The binder covered a mostly helical surface of an archaeal S-adenosylmethionine decarboxylase proenzyme, where hydrophobic side chains lay among acidic and basic ones and adjoining loops completed the site. The binder was a nanobody, numbered here sequentially along its chain rather than by an antibody scheme. All structures and outcomes were predicted by computation, so real binding may differ.

Target sequence: MRGARELGRHIIAEFIGCPREILDDVELLRNLLIEAANRAGSQVVTETFFKFRPQGVSGVVVIKESHLSVHTWPEYGYAAIDIFTCGSNVDPWKAYGFLRERLKPSHVSVIEVRRGVDVGGKQRQ

Starting nanobody: QLQLVESGGGLVQAGGSMRLSCAASRNTKRYEMGWHRQAPGKQRELVAKIVYSRPDYADSVKGRFTISRDNTKNTVYLQMNSLKVEDTAVYYCAAESLITGDLYWGQGTQVTVSS

Computed backbone of the complex, before any changes:
Amino acid sequence: MRGARELGRHIIAEFIGCPREILDDVELLRNLLIEAANRAGSQVVTETFFKFRPQGVSGVVVIKESHLSVHTWPEYGYAAIDIFTCGSNVDPWKAYGFLRERLKPSHVSVIEVRRGVDVGGKQRQ
Amino acid sequence: QLQLVESGGGLVQAGGSMRLSCAASRNTKRYEMGWHRQAPGKQRELVAKIVYSRPDYADSVKGRFTISRDNTKNTVYLQMNSLKVEDTAVYYCAAESLITGDLYWGQGTQVTVSS
Repeated sequence: MRGARELGRHIIAEFIGCPREILDDVELLRNLLIEAANRAGSQVVTETFFKFRPQGVSGVVVIKESHLSVHTWPEYGYAAIDIFTCGSNVDPWKAYGFLRERLKPSHVSVIEVRRGVDVGGKQRQ
Repeated sequence: QLQLVESGGGLVQAGGSMRLSCAASRNTKRYEMGWHRQAPGKQRELVAKIVYSRPDYADSVKGRFTISRDNTKNTVYLQMNSLKVEDTAVYYCAAESLITGDLYWGQGTQVTVSS
């Protein structure tokens, strides 16, 4: 007996109205994404972050079964967030909740996308 | 471990001014720093907070109180002007880590405003 399965859960979020200085602090953002991954129940493998001139940060944290990423526009108080997780014991919404609390947006827009739906279903037939 | 020590409290007449200081045992750049107060018989309430250089104030103190910080001295200040009897309370310094959310409190300093 087989049903539809997804390989991963992907949260795509818009964080609007964040304090400018938070979004321009690359060391803070690095630590926040690492902590968010841990709170989701993930294990961090590696990370890379870049600080732009005159402002802005882009970064990614690779976890054992996927990644988290951020790209910021401090001049607009805006952060683009991706949280992609795999496995039944990993909860991307815990990472989302943590980042929402710490980046202090005044408004958010967020969706969850199921990834890899039924890509393994052919072998079941 | 973060330690916070308040100073500057005491007795002041209504209409007067007073400055509170909060010395931290470590750099607080990546902390939300704040002042809370608790009047007798009331719950502790936020007075002012500051994240990096961005202050935020309770409505009851806007225009009268100013929060500031000097990161070279690991110190946060609360300048209180035009004091009213209703400002009488124990004032607590607070620090919340922007990374972990861990919350630290000082021991408090008494401010008493006499009419």

Each step was compared with the incumbent, the best design up to that point. In the first, p.Ile99Val left predicted binding about the same. In the binder's CDR3, Ile99 had rested against target Leu28 and Asn31, whereas valine met Asn31 and Leu32. Trading one leucine neighbour for another appeared to be an even exchange, and the starting design remained the incumbent.

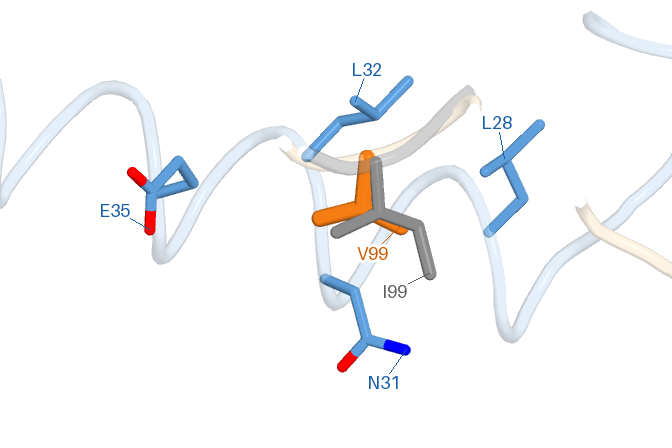
The p.Ile99Val site beside target Leu28, Asn31, Leu32 and Glu35, with the old side chain gray, the new one orange and target residues blue. In every panel, a dashed line is a polar contact in that particular model; some don't hold up in repeat predictions, and the text doesn't count them.

With p.Arg30Lys, predicted binding became far weaker. Arg30 in CDR1 had formed a salt bridge with target Asp25 and lain against Leu28, but the variant could not be placed with confidence. Since lysine kept the positive charge, the reach or flat guanidinium group of arginine probably mattered as well. Arg30 stayed.

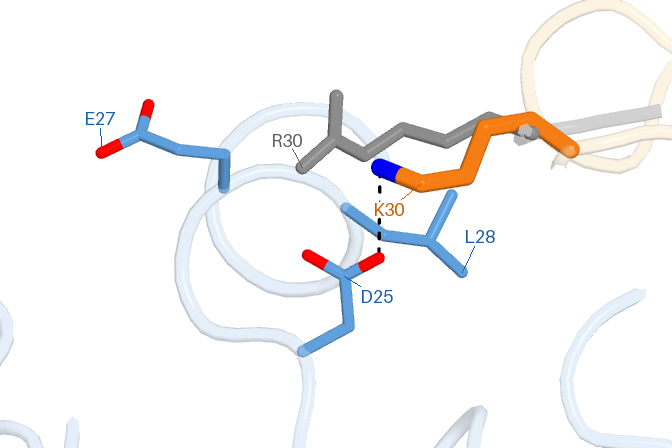
The p.Arg30Lys site with target Asp25, Glu27 and Leu28.

The CDR2 mutation p.Tyr52His also weakened predicted binding greatly and was discarded. Tyrosine had packed against target Glu21 and Ile22 while hydrogen bonding to Asp25. No reliable pose emerged for histidine, whose smaller ring may have been unable to do both jobs at once.

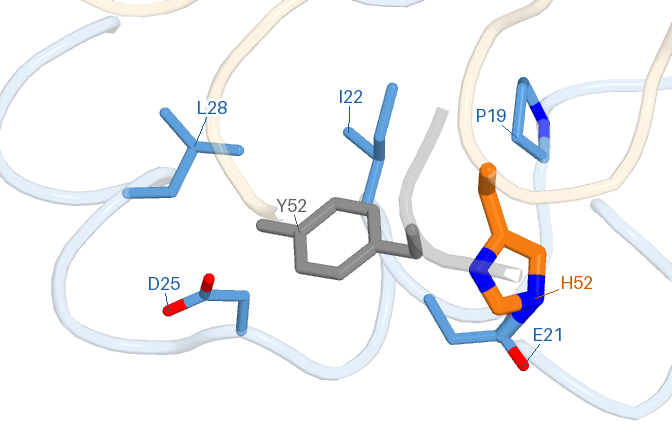
The p.Tyr52His site with target Pro19, Glu21, Ile22, Asp25 and Leu28.

Next came p.Leu98Asn, which gave much weaker predicted binding. Leu98 in CDR3 had made a hydrophobic contact with target Leu28, and the variant's position was uncertain. Asparagine is close to leucine in size, but its amide is costly to remove from water, a plausible reason for the loss. The incumbent stood.

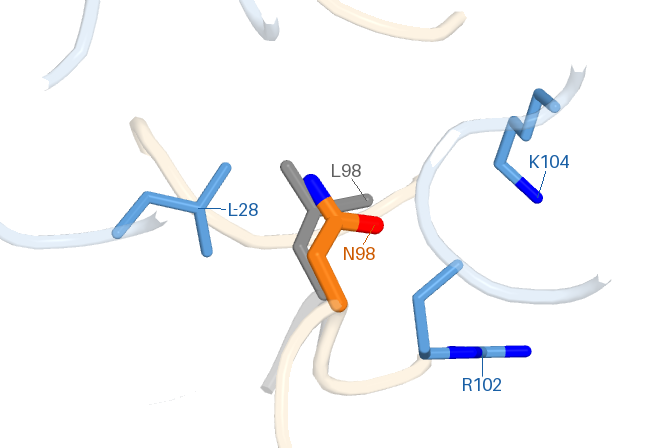
The p.Leu98Asn site with target Leu28, Arg102 and Lys104.

Predicted binding was far weaker for p.Tyr52Leu/p.Thr100Ala, and neither mutation was kept. Leucine lacked the ring and hydroxyl that Tyr52 had presented to target Glu21, Ile22 and Asp25. Binder Thr100 had made a backbone hydrogen bond to target Arg39, which alanine could in principle preserve. Suspicion therefore fell on position 52, although the pair gave no dependable pose and its effects could not be separated.

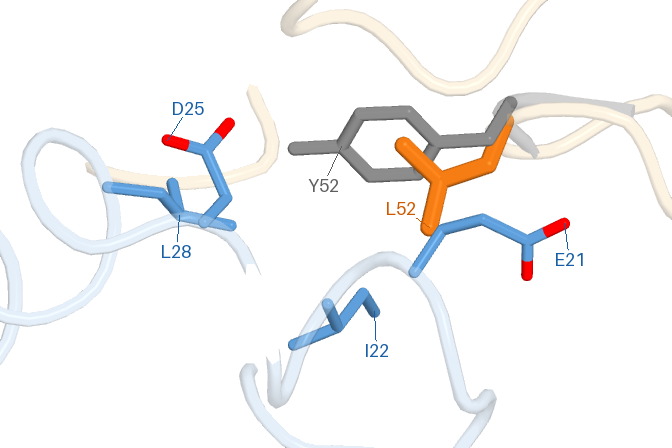
The p.Tyr52Leu site, overlaid on the earlier design's pose, with target Glu21, Ile22, Asp25 and Leu28.

The mutation p.Leu98Met made predicted binding stronger. Where leucine had packed against target Leu28, methionine reached both Leu28 and Ile22, although binder Val51 lost its own contact with Ile22. A longer, more flexible nonpolar chain seemed to suit this hydrophobic patch, consistent with the poor result for asparagine. This variant became the incumbent.

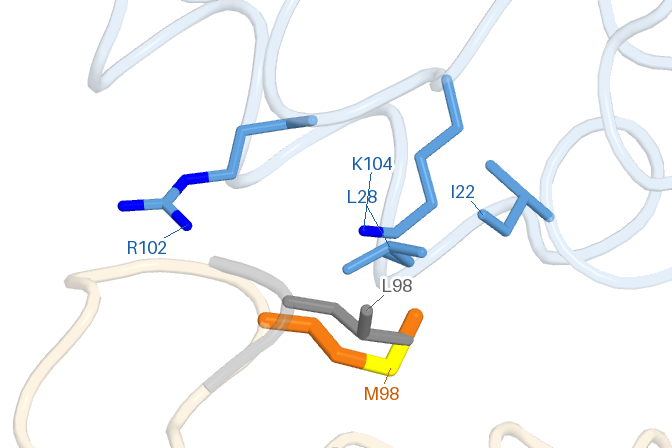
The p.Leu98Met site with target Ile22, Leu28, Arg102 and Lys104.

On that background, p.Tyr52Asp led to far weaker predicted binding and was dropped. The complex could not be modelled confidently. Aspartate removed the aromatic surface and would have brought a negative charge near target Glu21 and Asp25, so repulsion may have compounded the loss of packing.

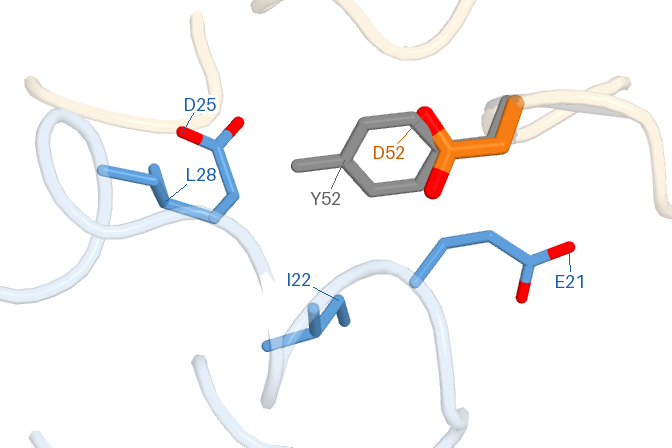
The p.Tyr52Asp site, overlaid on the earlier design's pose, with target Glu21, Ile22, Asp25 and Leu28.

The opposite charge, introduced by p.Tyr52Lys, likewise left predicted binding much weaker, again without a trustworthy pose. Lysine might have been expected to complement target Glu21 and Asp25. Its result suggested that the site depended more on tyrosine's shape and hydrogen bonding than on charge, and Tyr52 was retained.

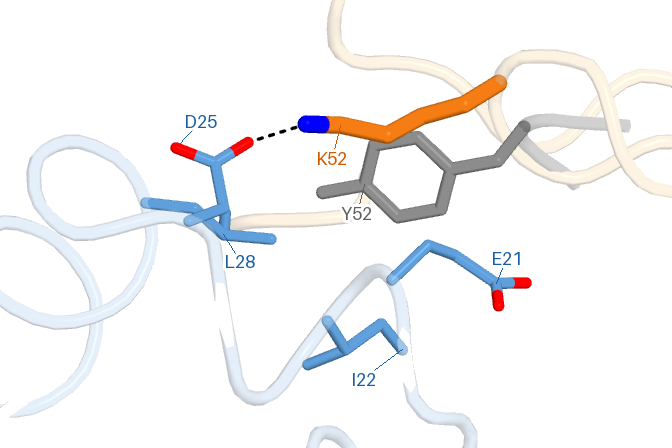
The p.Tyr52Lys site with target Glu21, Ile22, Asp25 and Leu28.

The next step, p.Ile99Val/p.Thr100Pro, strengthened predicted binding, and both mutations entered the incumbent. Val99 lay against target Asn31, Leu32 and Glu35, in place of isoleucine's Leu28 and Asn31. Thr100 had by then only grazed target Arg39 and Arg102, whereas Pro100 restored the backbone hydrogen bond to Arg39. In CDR2, Val51 regained target Ile22, Ser53 added a backbone hydrogen bond to Glu21, and Arg54 bonded to the backbone of Gly17.

Proline restricts backbone motion and may have steadied CDR3. However, valine had been tried alone only on an earlier background, and proline had not been tried alone, so the gain belonged to the pair.

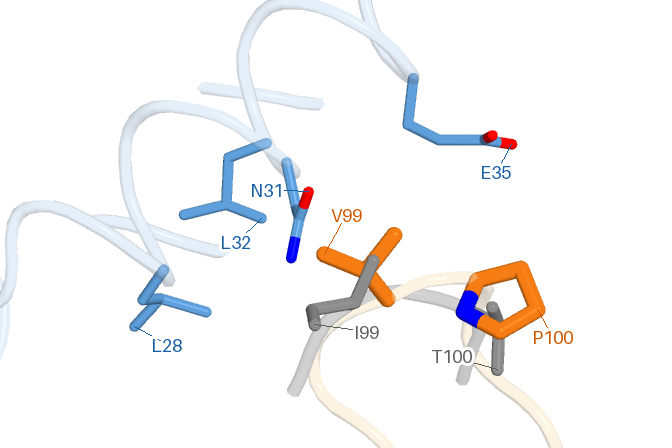
The p.Ile99Val/p.Thr100Pro sites with target Leu28, Asn31, Leu32 and Glu35.

Far weaker predicted binding followed p.Tyr52Phe/p.Glu96Arg, which was rejected. Phenylalanine packed against target Glu21, Ile22 and Leu28 but had no hydroxyl to bond with Asp25. Binder Glu96, although close to the like charge of target Glu101, had formed a salt bridge with Arg102; arginine put a positive charge beside that residue instead. The Val51 contact and the Ser53 backbone bond also disappeared, while binder Arg54 gained a hydrogen bond to the backbone of target Lys104. Either mutation, or both, could have caused the decline.

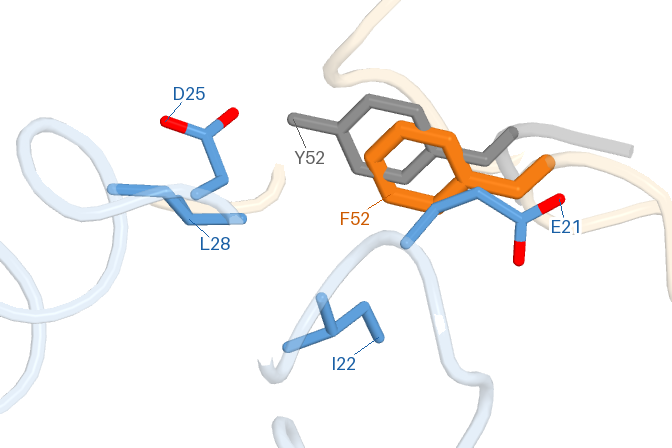
The p.Tyr52Phe site with target Glu21, Ile22, Asp25 and Leu28.

After p.Ser53Met, predicted binding was weaker. Serine had held target Glu21 through both side-chain and backbone hydrogen bonds, whereas methionine scarcely reached it. A small hydroxyl-bearing residue appeared to be the better partner for this carboxylate, and Ser53 stayed.

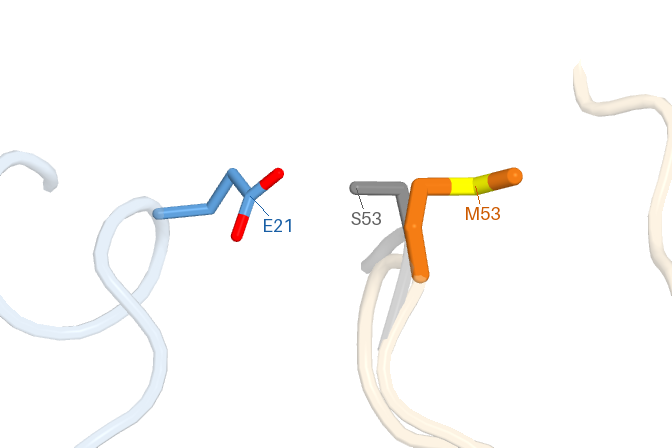
The p.Ser53Met site with target Glu21.

Introducing p.Lys49Tyr made no appreciable difference to predicted binding. Binder Lys49 had sat near the like charge of target Lys104, which tyrosine merely brushed. Elsewhere, binder Glu32 gained a salt bridge with target Arg102, and Tyr52 met target Leu28. These seemingly favorable contacts did not explain the flat outcome, and the mutation was not adopted.

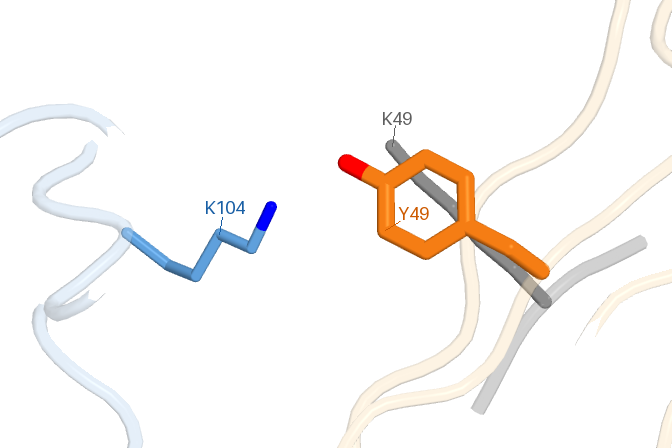
The p.Lys49Tyr site with target Lys104.

Predicted binding was essentially unchanged by p.Ser97Asn. Both residues at this CDR3 position made only glancing contact with target Arg102, so there was probably little to gain or lose. The incumbent kept serine.

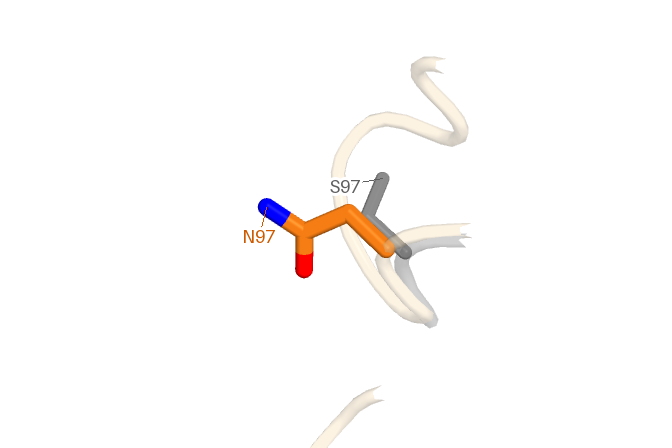
The p.Ser97Asn site, with no target residue near enough to be drawn.

Together, p.Tyr52Arg/p.Pro100His made predicted binding much weaker, and both were set aside. The pair replaced the tyrosine that engaged target Glu21, Ile22 and Asp25, as well as the proline whose backbone bonded to Arg39. No convincing pose resulted. The loss matched the other replacements of Tyr52, but histidine could also have contributed.

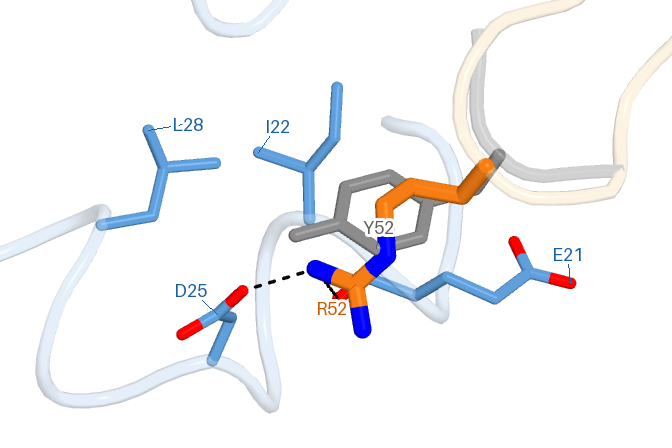
The p.Tyr52Arg site with target Glu21, Ile22, Asp25 and Leu28.

For p.Ser53Asp/p.Arg54Gly, predicted binding was again far weaker, leaving the incumbent in place. Ser53 had bonded to target Glu21, while Arg54 had bonded to the Gly17 backbone and leaned on Pro19. Aspartate may have repelled Glu21, and glycine may have sacrificed packing or loosened CDR2. With two mutations and an uncertain pose, neither explanation could be singled out.

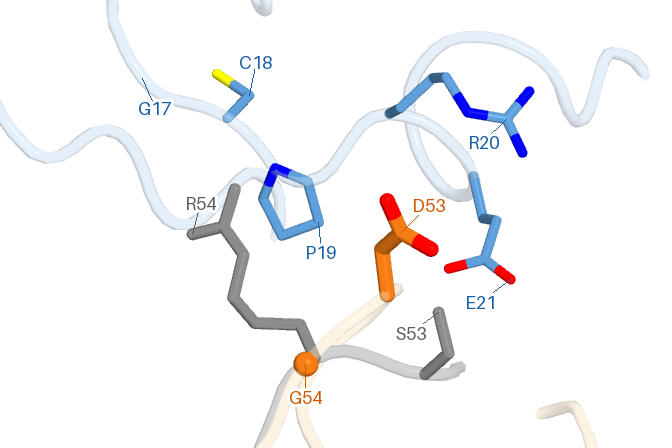
The p.Ser53Asp/p.Arg54Gly sites, overlaid on the earlier design's pose, with target Gly17 through Glu21.

With p.Arg54Tyr, predicted binding held roughly level. Tyrosine kept the contact with target Pro19, added one with Glu21, and hydrogen bonded to the backbone of Arg20 instead of Gly17. A positive charge thus seemed dispensable when another large side chain supplied packing and a hydrogen bond. Arg54 was retained.

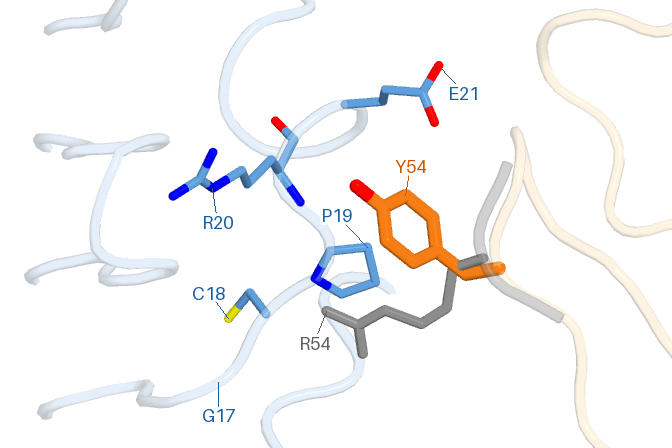
The p.Arg54Tyr site with target Gly17 through Glu21.

The best design overall carried p.Leu98Met/p.Ile99Val/p.Thr100Pro. Its predicted binding was far stronger than that of the starting nanobody, and its interface was modelled with moderate confidence.

Final nanobody: QLQLVESGGGLVQAGGSMRLSCAASRNTKRYEMGWHRQAPGKQRELVAKIVYSRPDYADSVKGRFTISRDNTKNTVYLQMNSLKVEDTAVYYCAAESMVPGDLYWGQGTQVTVSS

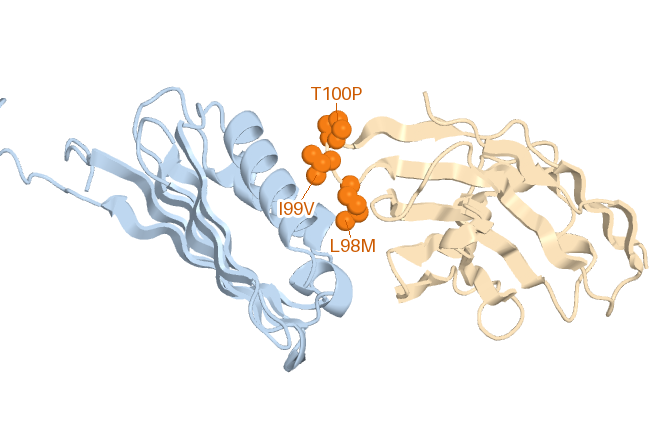
The whole final complex, with the target pale blue, the binder pale orange and the side chains that differ from the start as orange spheres.

The predictions favored a binder that met target Asp25 and its hydrophobic neighbours with Arg30 and Tyr52, each combining a polar bond with packing. They also favored a small hydrogen-bonding residue at binder position 53 for target Glu21, and accepted arginine or tyrosine at 54 against Pro19. In CDR3, they preferred flexible, nonpolar Met98 against target Leu28, followed by the Val99 and Pro100 pair along the stretch from Asn31 to Arg39. Binder Glu32 and Glu96 supplied acidic partners for target Lys104 and Arg102, although neither was tested alone.

The changes to avoid, by these predictions, were lysine at binder position 30, methionine at 53, polar asparagine at 98, the pairing of Asp53 with Gly54, and replacement of Tyr52, which accompanied far weaker predicted binding in every variant tried.